Designing a minibinder for a response regulator receiver domain

Let's begin with an aspartate. It sits near the start of a helix in our target, a response regulator receiver domain-containing protein from Alphaproteobacteria, and places a negative charge beside a patch of small and hydrophobic side chains. Facing it is a helical minibinder of 94 residues. All structures and outcomes here are computed rather than measured.

The target sequence: MLQQKVVAIVDDDSAVLSALSSLVRSIGYVALTFSSAEAFLAHPDLSNVTVLISDIQMPGGISGFELQEGLRSRHLSIPTVLMTGLSDEAIRERARESGAWKFMQKPVDSDALIECLEMA

The starting binder: SAFEQLSIILGAYLHAIVMPIGEEFMKREFNALLDSPEKIAKLKAQGKEALEQFLERAYRDIAKAKERVKNNPEKAAKVAEAEKRIKKLEKILN

Computed backbone of the complex, before any changes:
Amino acid sequence: MLQQKVVAIVDDDSAVLSALSSLVRSIGYVALTFSSAEAFLAHPDLSNVTVLISDIQMPGGISGFELQEGLRSRHLSIPTVLMTGLSDEAIRERARESGAWKFMQKPVDSDALIECLEMA
Amino acid sequence: SAFEQLSIILGAYLHAIVMPIGEEFMKREFNALLDSPEKIAKLKAQGKEALEQFLERAYRDIAKAKERVKNNPEKAAKVAEAEKRIKKLEKILN
Repeated sequence: MLQQKVVAIVDDDSAVLSALSSLVRSIGYVALTFSSAEAFLAHPDLSNVTVLISDIQMPGGISGFELQEGLRSRHLSIPTVLMTGLSDEAIRERARESGAWKFMQKPVDSDALIECLEMA
Repeated sequence: SAFEQLSIILGAYLHAIVMPIGEEFMKREFNALLDSPEKIAKLKAQGKEALEQFLERAYRDIAKAKERVKNNPEKAAKVAEAEKRIKKLEKILN
């Protein structure tokens, strides 16, 4: 049986979650969607997640940066793609310095994302 | 946002036309967004600046796909039909 990639998607925008889920499923991978970083961290089997796609700014909850710190503190090494808005240069600079596996500006380029997912 | 959703879906559909894994699935997802009056209303509510930013990305992605499929008439026709849907959307939202 072929091992299938499991892609977790964290974003508080339900339209983005739906679109990214469709993209991930279109290339044959399993998509798990979470509307908050807290919901993802509460998931019972994070070790099965092959790659994480997370928004950085999620109002009302912990950020994508805090999510990465949470994974590090649990000694989980999940390749992470961070997404950010174009208008926030300070956040873009911090993302470049964060040690995330990949960083992408919104709106996300679907070709680039698919290429990243295939490399993970 | 509604335009982010459409941008991702269009890009994935164009990718699926070029590399035909998941093409029928992505075609249905793309058409479902554009055939829904509710989804069109959400797009219109985003405003003209958001529309312009979306269109700039969309036509860039379409042009890239056209070049990749220029020697395959069947795939070229699919990209042309997707472009036609985007041009119709532009008229509706302007």

That aspartate is target Asp111, which forms salt bridges with the binder's Lys64 and Arg68, on helix 4, and a hydrogen bond with its His15, on helix 1. Binder helix 1 also lies across target Ala15, Val16, Ala19, Leu20 and Leu23, while helix 2 meets target Ser22, Arg25 and Ser26. Every substitution is in the binder, and each candidate is built from and compared with the current lead, the best design so far.

1. Consider Glu4Pro/Ile8Phe, in helix 1, which is predicted to worsen binding greatly. In the lead, Glu4 pairs with target Lys106, and Ile8 nestles against target Ala19, Leu20 and Leu23. The candidate cannot be placed reliably on the target. Proline may distort the helix and phenylalanine may crowd the patch, but we cannot separate their effects.

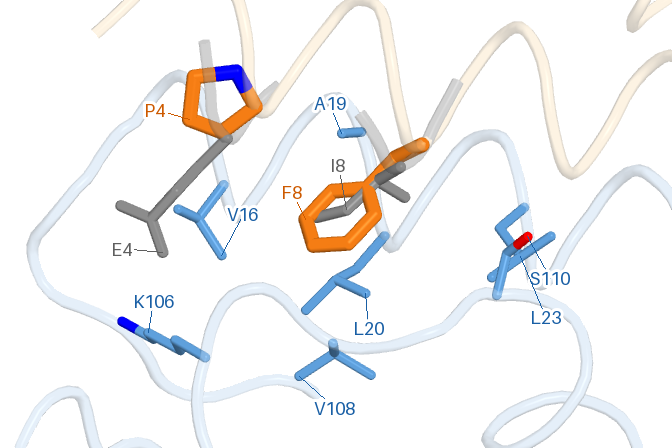
Glu4Pro/Ile8Phe, with old side chains in gray, new ones in orange, and target residues including Ala19, Leu20, Leu23 and Lys106 in blue. Only one of the repeated predictions is pictured each time, with dashes for its possible hydrogen bonds; the description keeps to bonds found in a majority of the models.

2. For Gln5Ile, also in helix 1, the computed effect on binding is strongly unfavorable. Glutamine rests on target Ala15 and Ala19, whereas isoleucine touches Ala15 and Val16. Hydrogen bonds from binder Ser1 to target Asp13 and from binder His15 to target Asp111 disappear, suggesting that the branched side chain shifts how the helix sits.

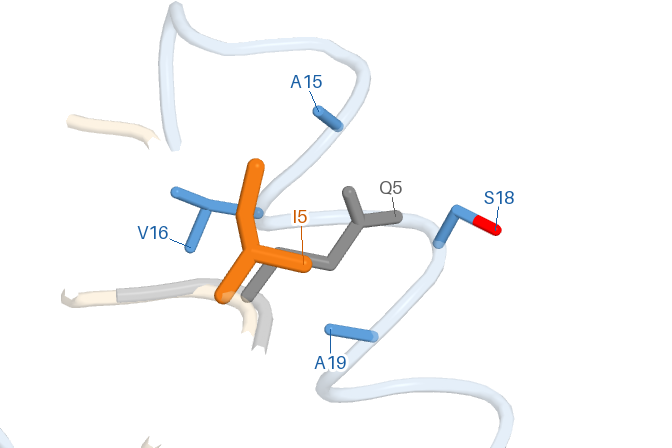
Gln5Ile beside target Ala15, Val16, Ser18 and Ala19.

3. Here we examine Gln5Tyr/Ile8His, and predicted binding is sharply diminished. The original residues cover target Ala15, Ala19, Leu20 and Leu23 between them, but their replacements yield no dependable complex. A polar histidine plausibly suits those leucines poorly, although the tyrosine could also be responsible.

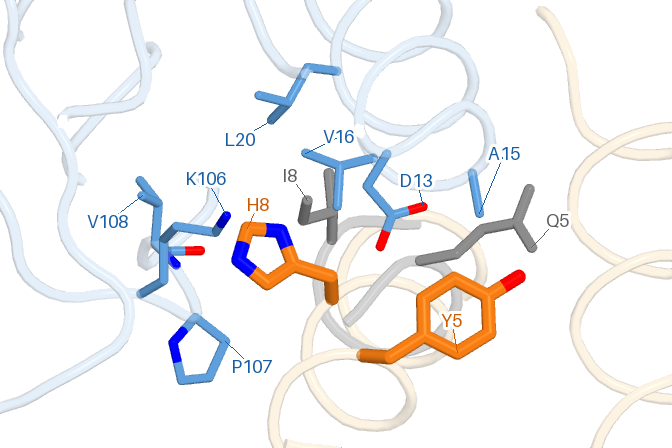
Gln5Tyr/Ile8His with target residues including Ala15, Val16 and Leu20.

4. Engineered into the current lead, Ile9Phe/Ala12Glu greatly loosens modelled binding. In the lead's helix 1, Ile9 touches target Ala19 and Ala12 touches target Leu23. The new contacts are uncertain, since no convincing bound arrangement emerges. Extra bulk, or a charge pressed against leucine, could be the cause.

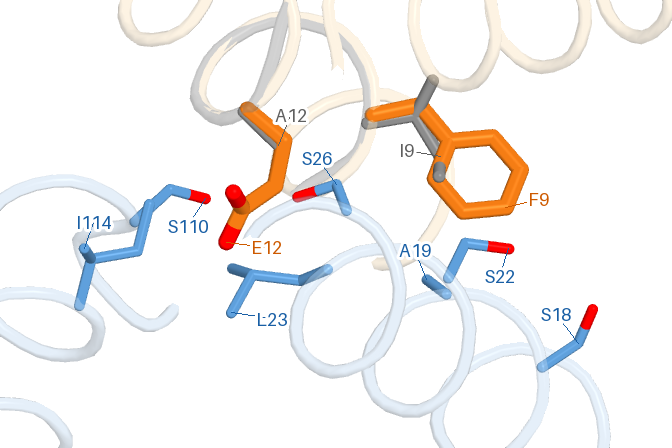
Ile9Phe/Ala12Glu laid onto the earlier design's pose, near target Ala19, Ser22 and Leu23.

5. Assessing Gln5Tyr/Phe25His suggests much poorer predicted binding. Tyrosine keeps glutamine's contacts and adds target Ser18. On helix 2, however, Phe25 spans target Ser22, Arg25 and Ser26, while histidine reaches only Ser26. Reduced coverage may contribute, though neither substitution is isolated here.

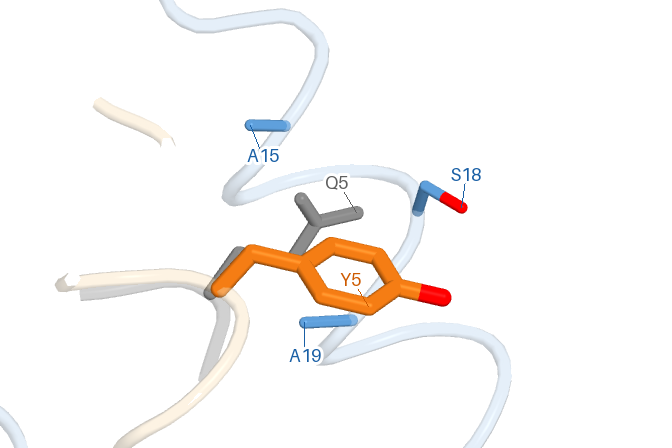
Gln5Tyr beside target Ala15, Ser18 and Ala19.

6. On this prediction, Phe25Met would make binding little different. Methionine covers target Ser22, Arg25 and Ser26 as the ring does, although binder His15 loses its hydrogen bond to target Asp111. A long hydrophobic side chain seems sufficient here. The lead keeps phenylalanine.

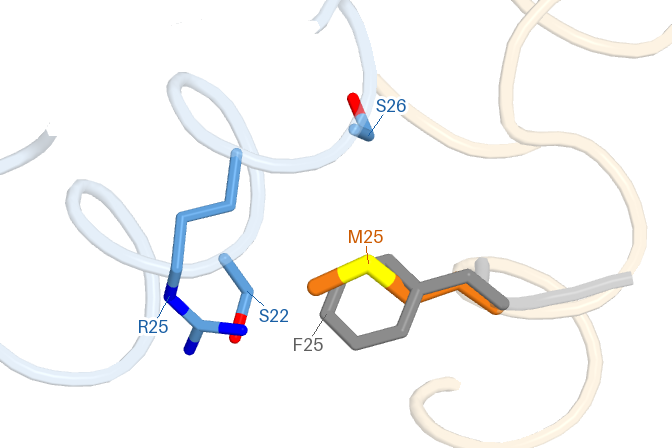
Phe25Met facing target Ser22, Arg25 and Ser26.

7. Consider Phe3Tyr, which is expected to leave binding about the same. Neither ring at this helix 1 position makes lasting contact with the target, which may be why the added hydroxyl matters little. A salt bridge appears between binder Lys64 and target Asp109, but the lead stays unchanged.

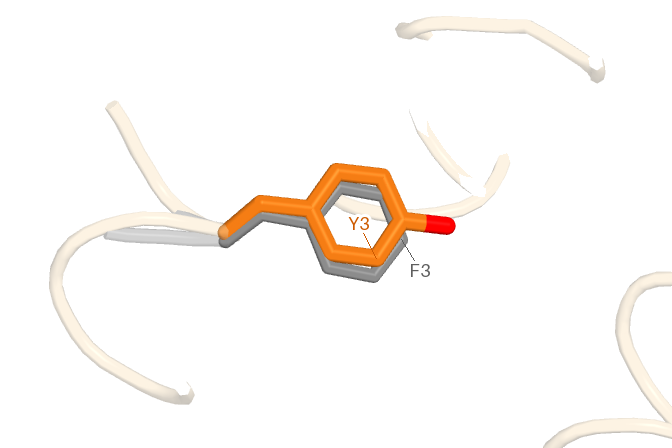
Phe3Tyr, with no target residue close enough to be drawn.

8. For His15Asp, the predicted effect on binding is severely unfavorable. Histidine hydrogen-bonds to target Asp111 and leans on target Ile114; with aspartate, the binder has no trustworthy placement. The likely explanation is that a hydrogen-bond partner has become a negative charge facing another negative charge.

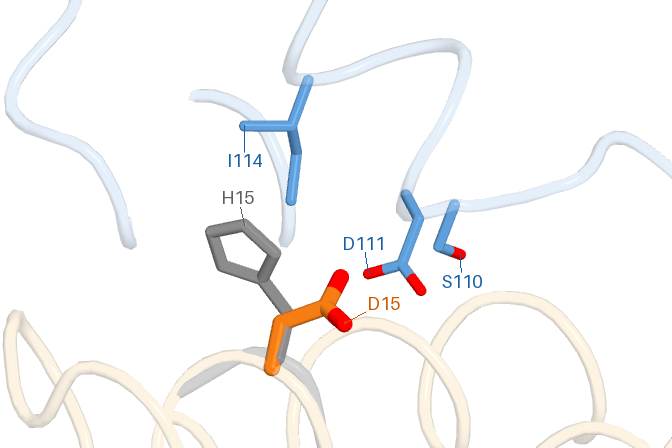
His15Asp laid onto the earlier design's pose, near target Ser110, Asp111 and Ile114.

9. Here we examine Lys64Arg/Asn71Asp, and predicted binding is enhanced. On helix 4, lysine pairs with target Asp111, while arginine's broad guanidinium group bridges both Asp109 and Asp111. Binder His15 now rests against Asp111 without its hydrogen bond. Position 71, in a loop, has no persistent target contact before or after. Arginine offers a plausible explanation, but the gain belongs to the pair, and both substitutions enter the new lead.

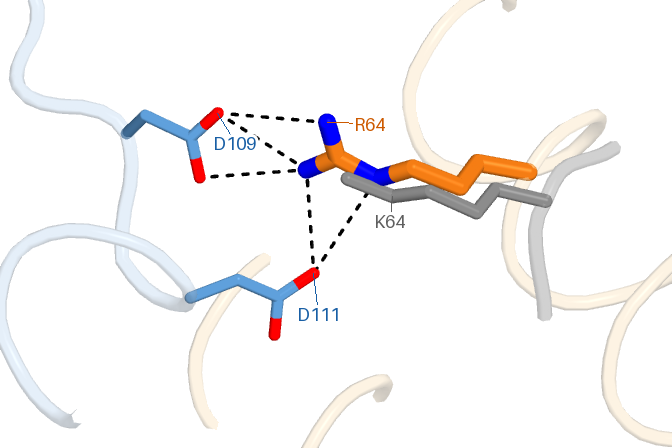
Lys64Arg facing target Asp109 and Asp111.

10. Built into this lead, Gln5Tyr/Ile9Val loosens predicted binding drastically. Gln5 and Ile9 converge on target Ala19, and their replacements give no reliable arrangement to inspect. Enlarging one side chain while shortening its neighbor may spoil the fit of helix 1.

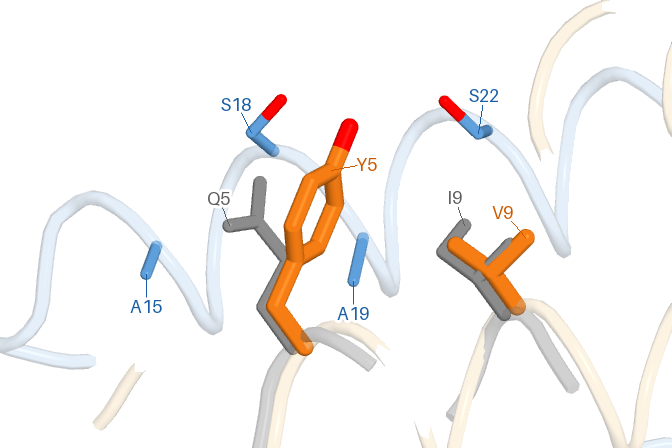
Gln5Tyr/Ile9Val near target Ala15, Ser18, Ala19 and Ser22.

11. Modelling Phe25Val/Arg68Asp suggests far poorer binding. Phe25's contacts with target Ser22 and Ser26 vanish, as does Arg68's salt bridge to target Asp111, and neither replacement holds a steady contact. Valine is probably too short, and aspartate reverses a charge near an acidic patch. Either could be costly.

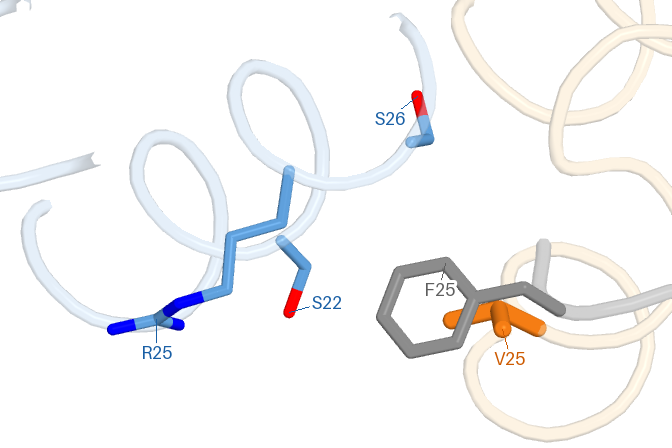
Phe25Val with target Ser22, Arg25 and Ser26.

12. On this prediction, Ile9Leu/His15Tyr would leave binding much as it is. Leucine takes over the contact with target Ala19, and tyrosine lies against target Asp111 and Ile114 just as histidine does. Similar side chains appear to do similar jobs, and the pair is not carried forward.

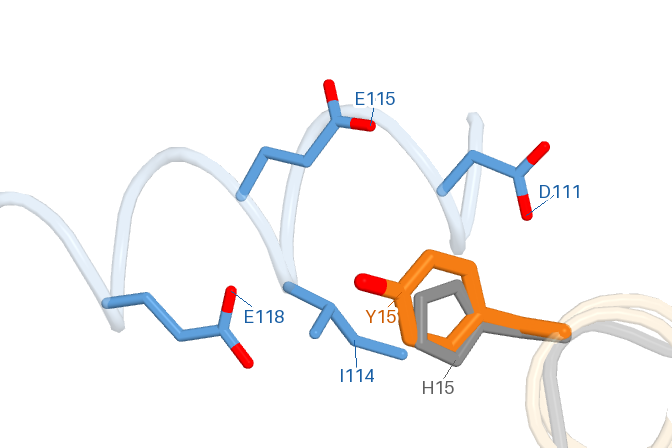
His15Tyr near target Asp111, Ile114, Glu115 and Glu118.

13. Consider Gln5Lys, which is predicted to worsen binding. Lysine retains the contacts with target Ala15 and Ala19 and even adds a hydrogen bond to target Ser18. The contacts do not explain the decline, and they remind us that an extra hydrogen bond need not make a better design.

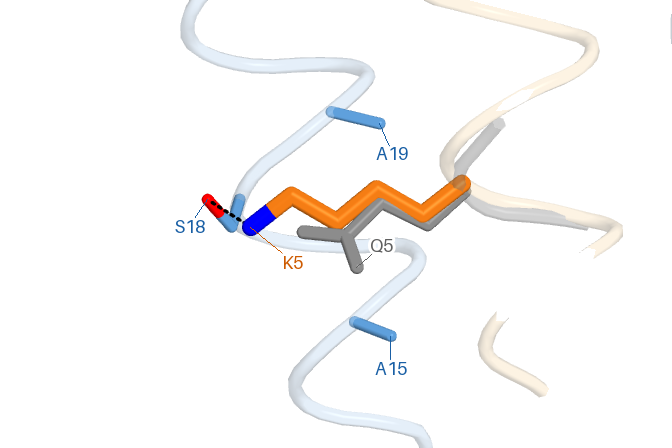
Gln5Lys beside target Ala15, Ser18 and Ala19.

14. For Gln5Met/Met26Ile, the computed effect on binding is unfavorable. Methionine at position 5 still touches target Ala15 and Ala19. On helix 2, isoleucine keeps target Ser26 and adds Ser22, while binder Ile21 gains contact with target Ile27. These additions leave the loss unexplained, and this candidate cannot tell us which substitution causes it.

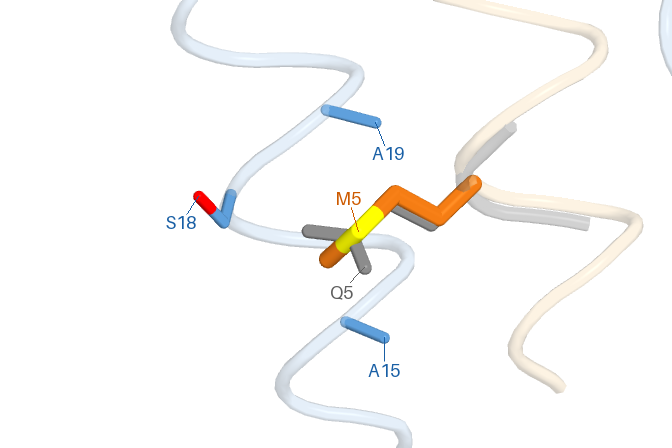
Gln5Met beside target Ala15, Ser18 and Ala19.

15. Here we examine Lys39Phe, and modelled binding is enhanced. This helix 3 position makes no sustained target contact with either side chain, so the interface offers no explanation. An effect on the binder's own fold is possible, but speculative. Phe39 joins Arg64 and Asp71 in the current lead.

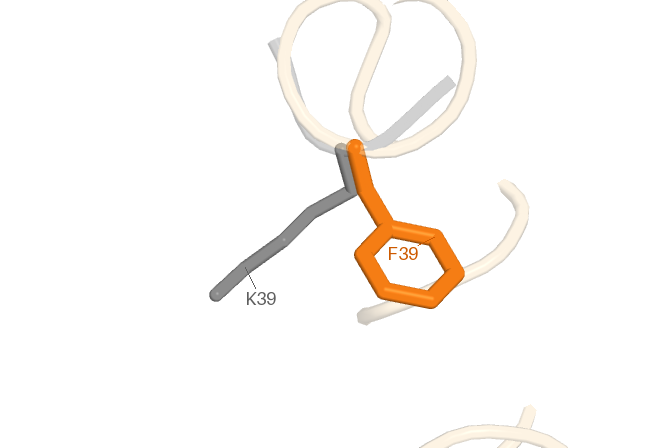
Lys39Phe, with no target residue near enough to be shown.

16. Introduced alone into the current lead, Met26Ile loosens predicted binding. Methionine touches target Ser26, and isoleucine again adds Ser22. Both candidates carrying this substitution fall behind, perhaps because a side chain branched near the backbone suits helix 2 less well than flexible methionine.

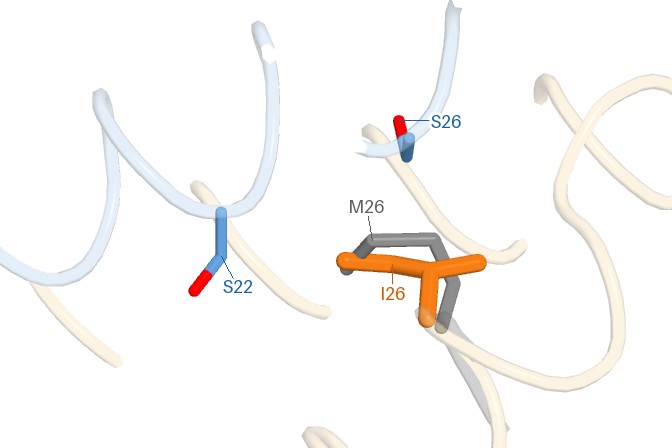
Met26Ile facing target Ser22 and Ser26.

17. Modelling Ile9Met suggests essentially unchanged binding. Methionine keeps target Ala19 and reaches target Ser22, which binder Met26 now touches too. Meanwhile, binder Ile8 loses target Leu23, and binder Glu29 no longer rests against Ser22. The gains and losses may cancel, and the lead retains isoleucine.

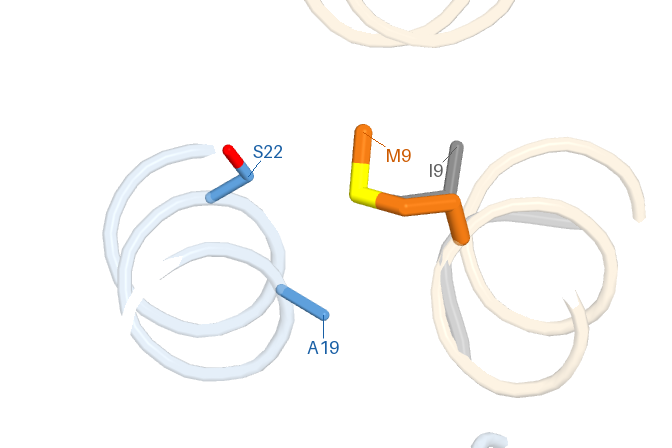
Ile9Met beside target Ala19 and Ser22.

18. On this prediction, Glu4Tyr/Gly11Tyr would make binding much weaker. Tyr4 lies against target Val16, Lys106 and Pro107, removing glutamate's like-charge approach to target Asp13 but also its salt bridge to Lys106. Where Gly11 only grazes target Ser110 and Asp111, Tyr11 contacts both, reaches Leu23 and Ile114, and hydrogen-bonds to Asp111. Yet binder Gln5 loses target Ala19, Ile8 loses its backbone hydrogen bond with target Ser110, and His15 loses target Ile114. The added rings may displace helix 1, though their separate effects are unknown.

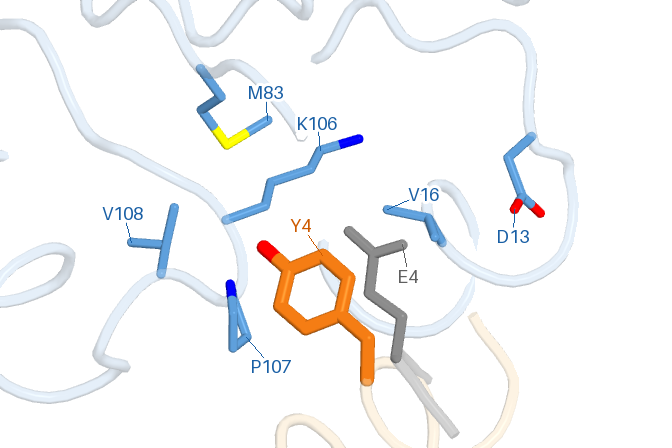
Glu4Tyr with target residues including Asp13, Val16, Lys106 and Pro107.

The best design overall carries Lys39Phe/Lys64Arg/Asn71Asp. It is predicted to bind better than the start, and its interface is modelled with confidence.

Its sequence: SAFEQLSIILGAYLHAIVMPIGEEFMKREFNALLDSPEFIAKLKAQGKEALEQFLERAYRDIARAKERVKDNPEKAAKVAEAEKRIKKLEKILN

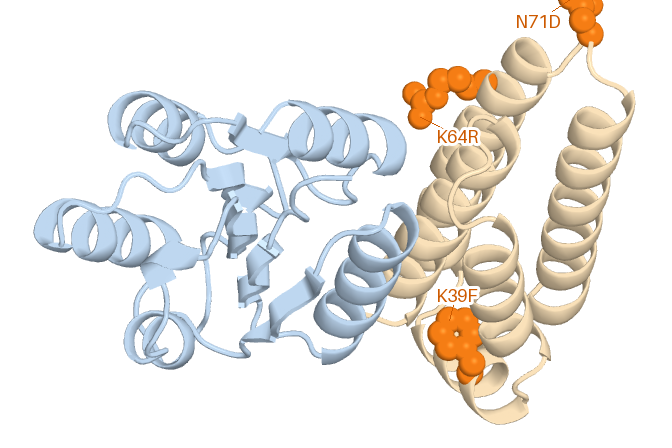
The final complex, with the target in pale blue, the binder in pale orange, and the Lys39Phe/Lys64Arg/Asn71Asp side chains as orange spheres.

So what does this target want? The predictions favor positive charge on binder helix 4, with Arg64 spanning target Asp109 and Asp111 and Arg68 also meeting Asp111. Binder Arg57 hydrogen-bonds to the backbone of target Pro107 and Val108, though its importance is untested. Away from the interface, Phe39 is favored for reasons the contacts do not reveal.

Along binder helix 1, they favor keeping Glu4 opposite target Lys106, glutamine at position 5, and Ile8 and a small Ala12 over the hydrophobic patch. Position 9 accepts isoleucine or methionine, and leucine there is tolerated together with tyrosine in place of His15. On helix 2, they favor phenylalanine or methionine at 25 and methionine over isoleucine at 26, facing the target's serines.

Finally, the predictions argue against acidic side chains facing target Asp111, against replacing binder Gln5, and, less certainly because those substitutions come in pairs, against new rings at binder positions 4, 8, 9 and 11. They favor preserving the fit of helix 1 over simply adding contacts.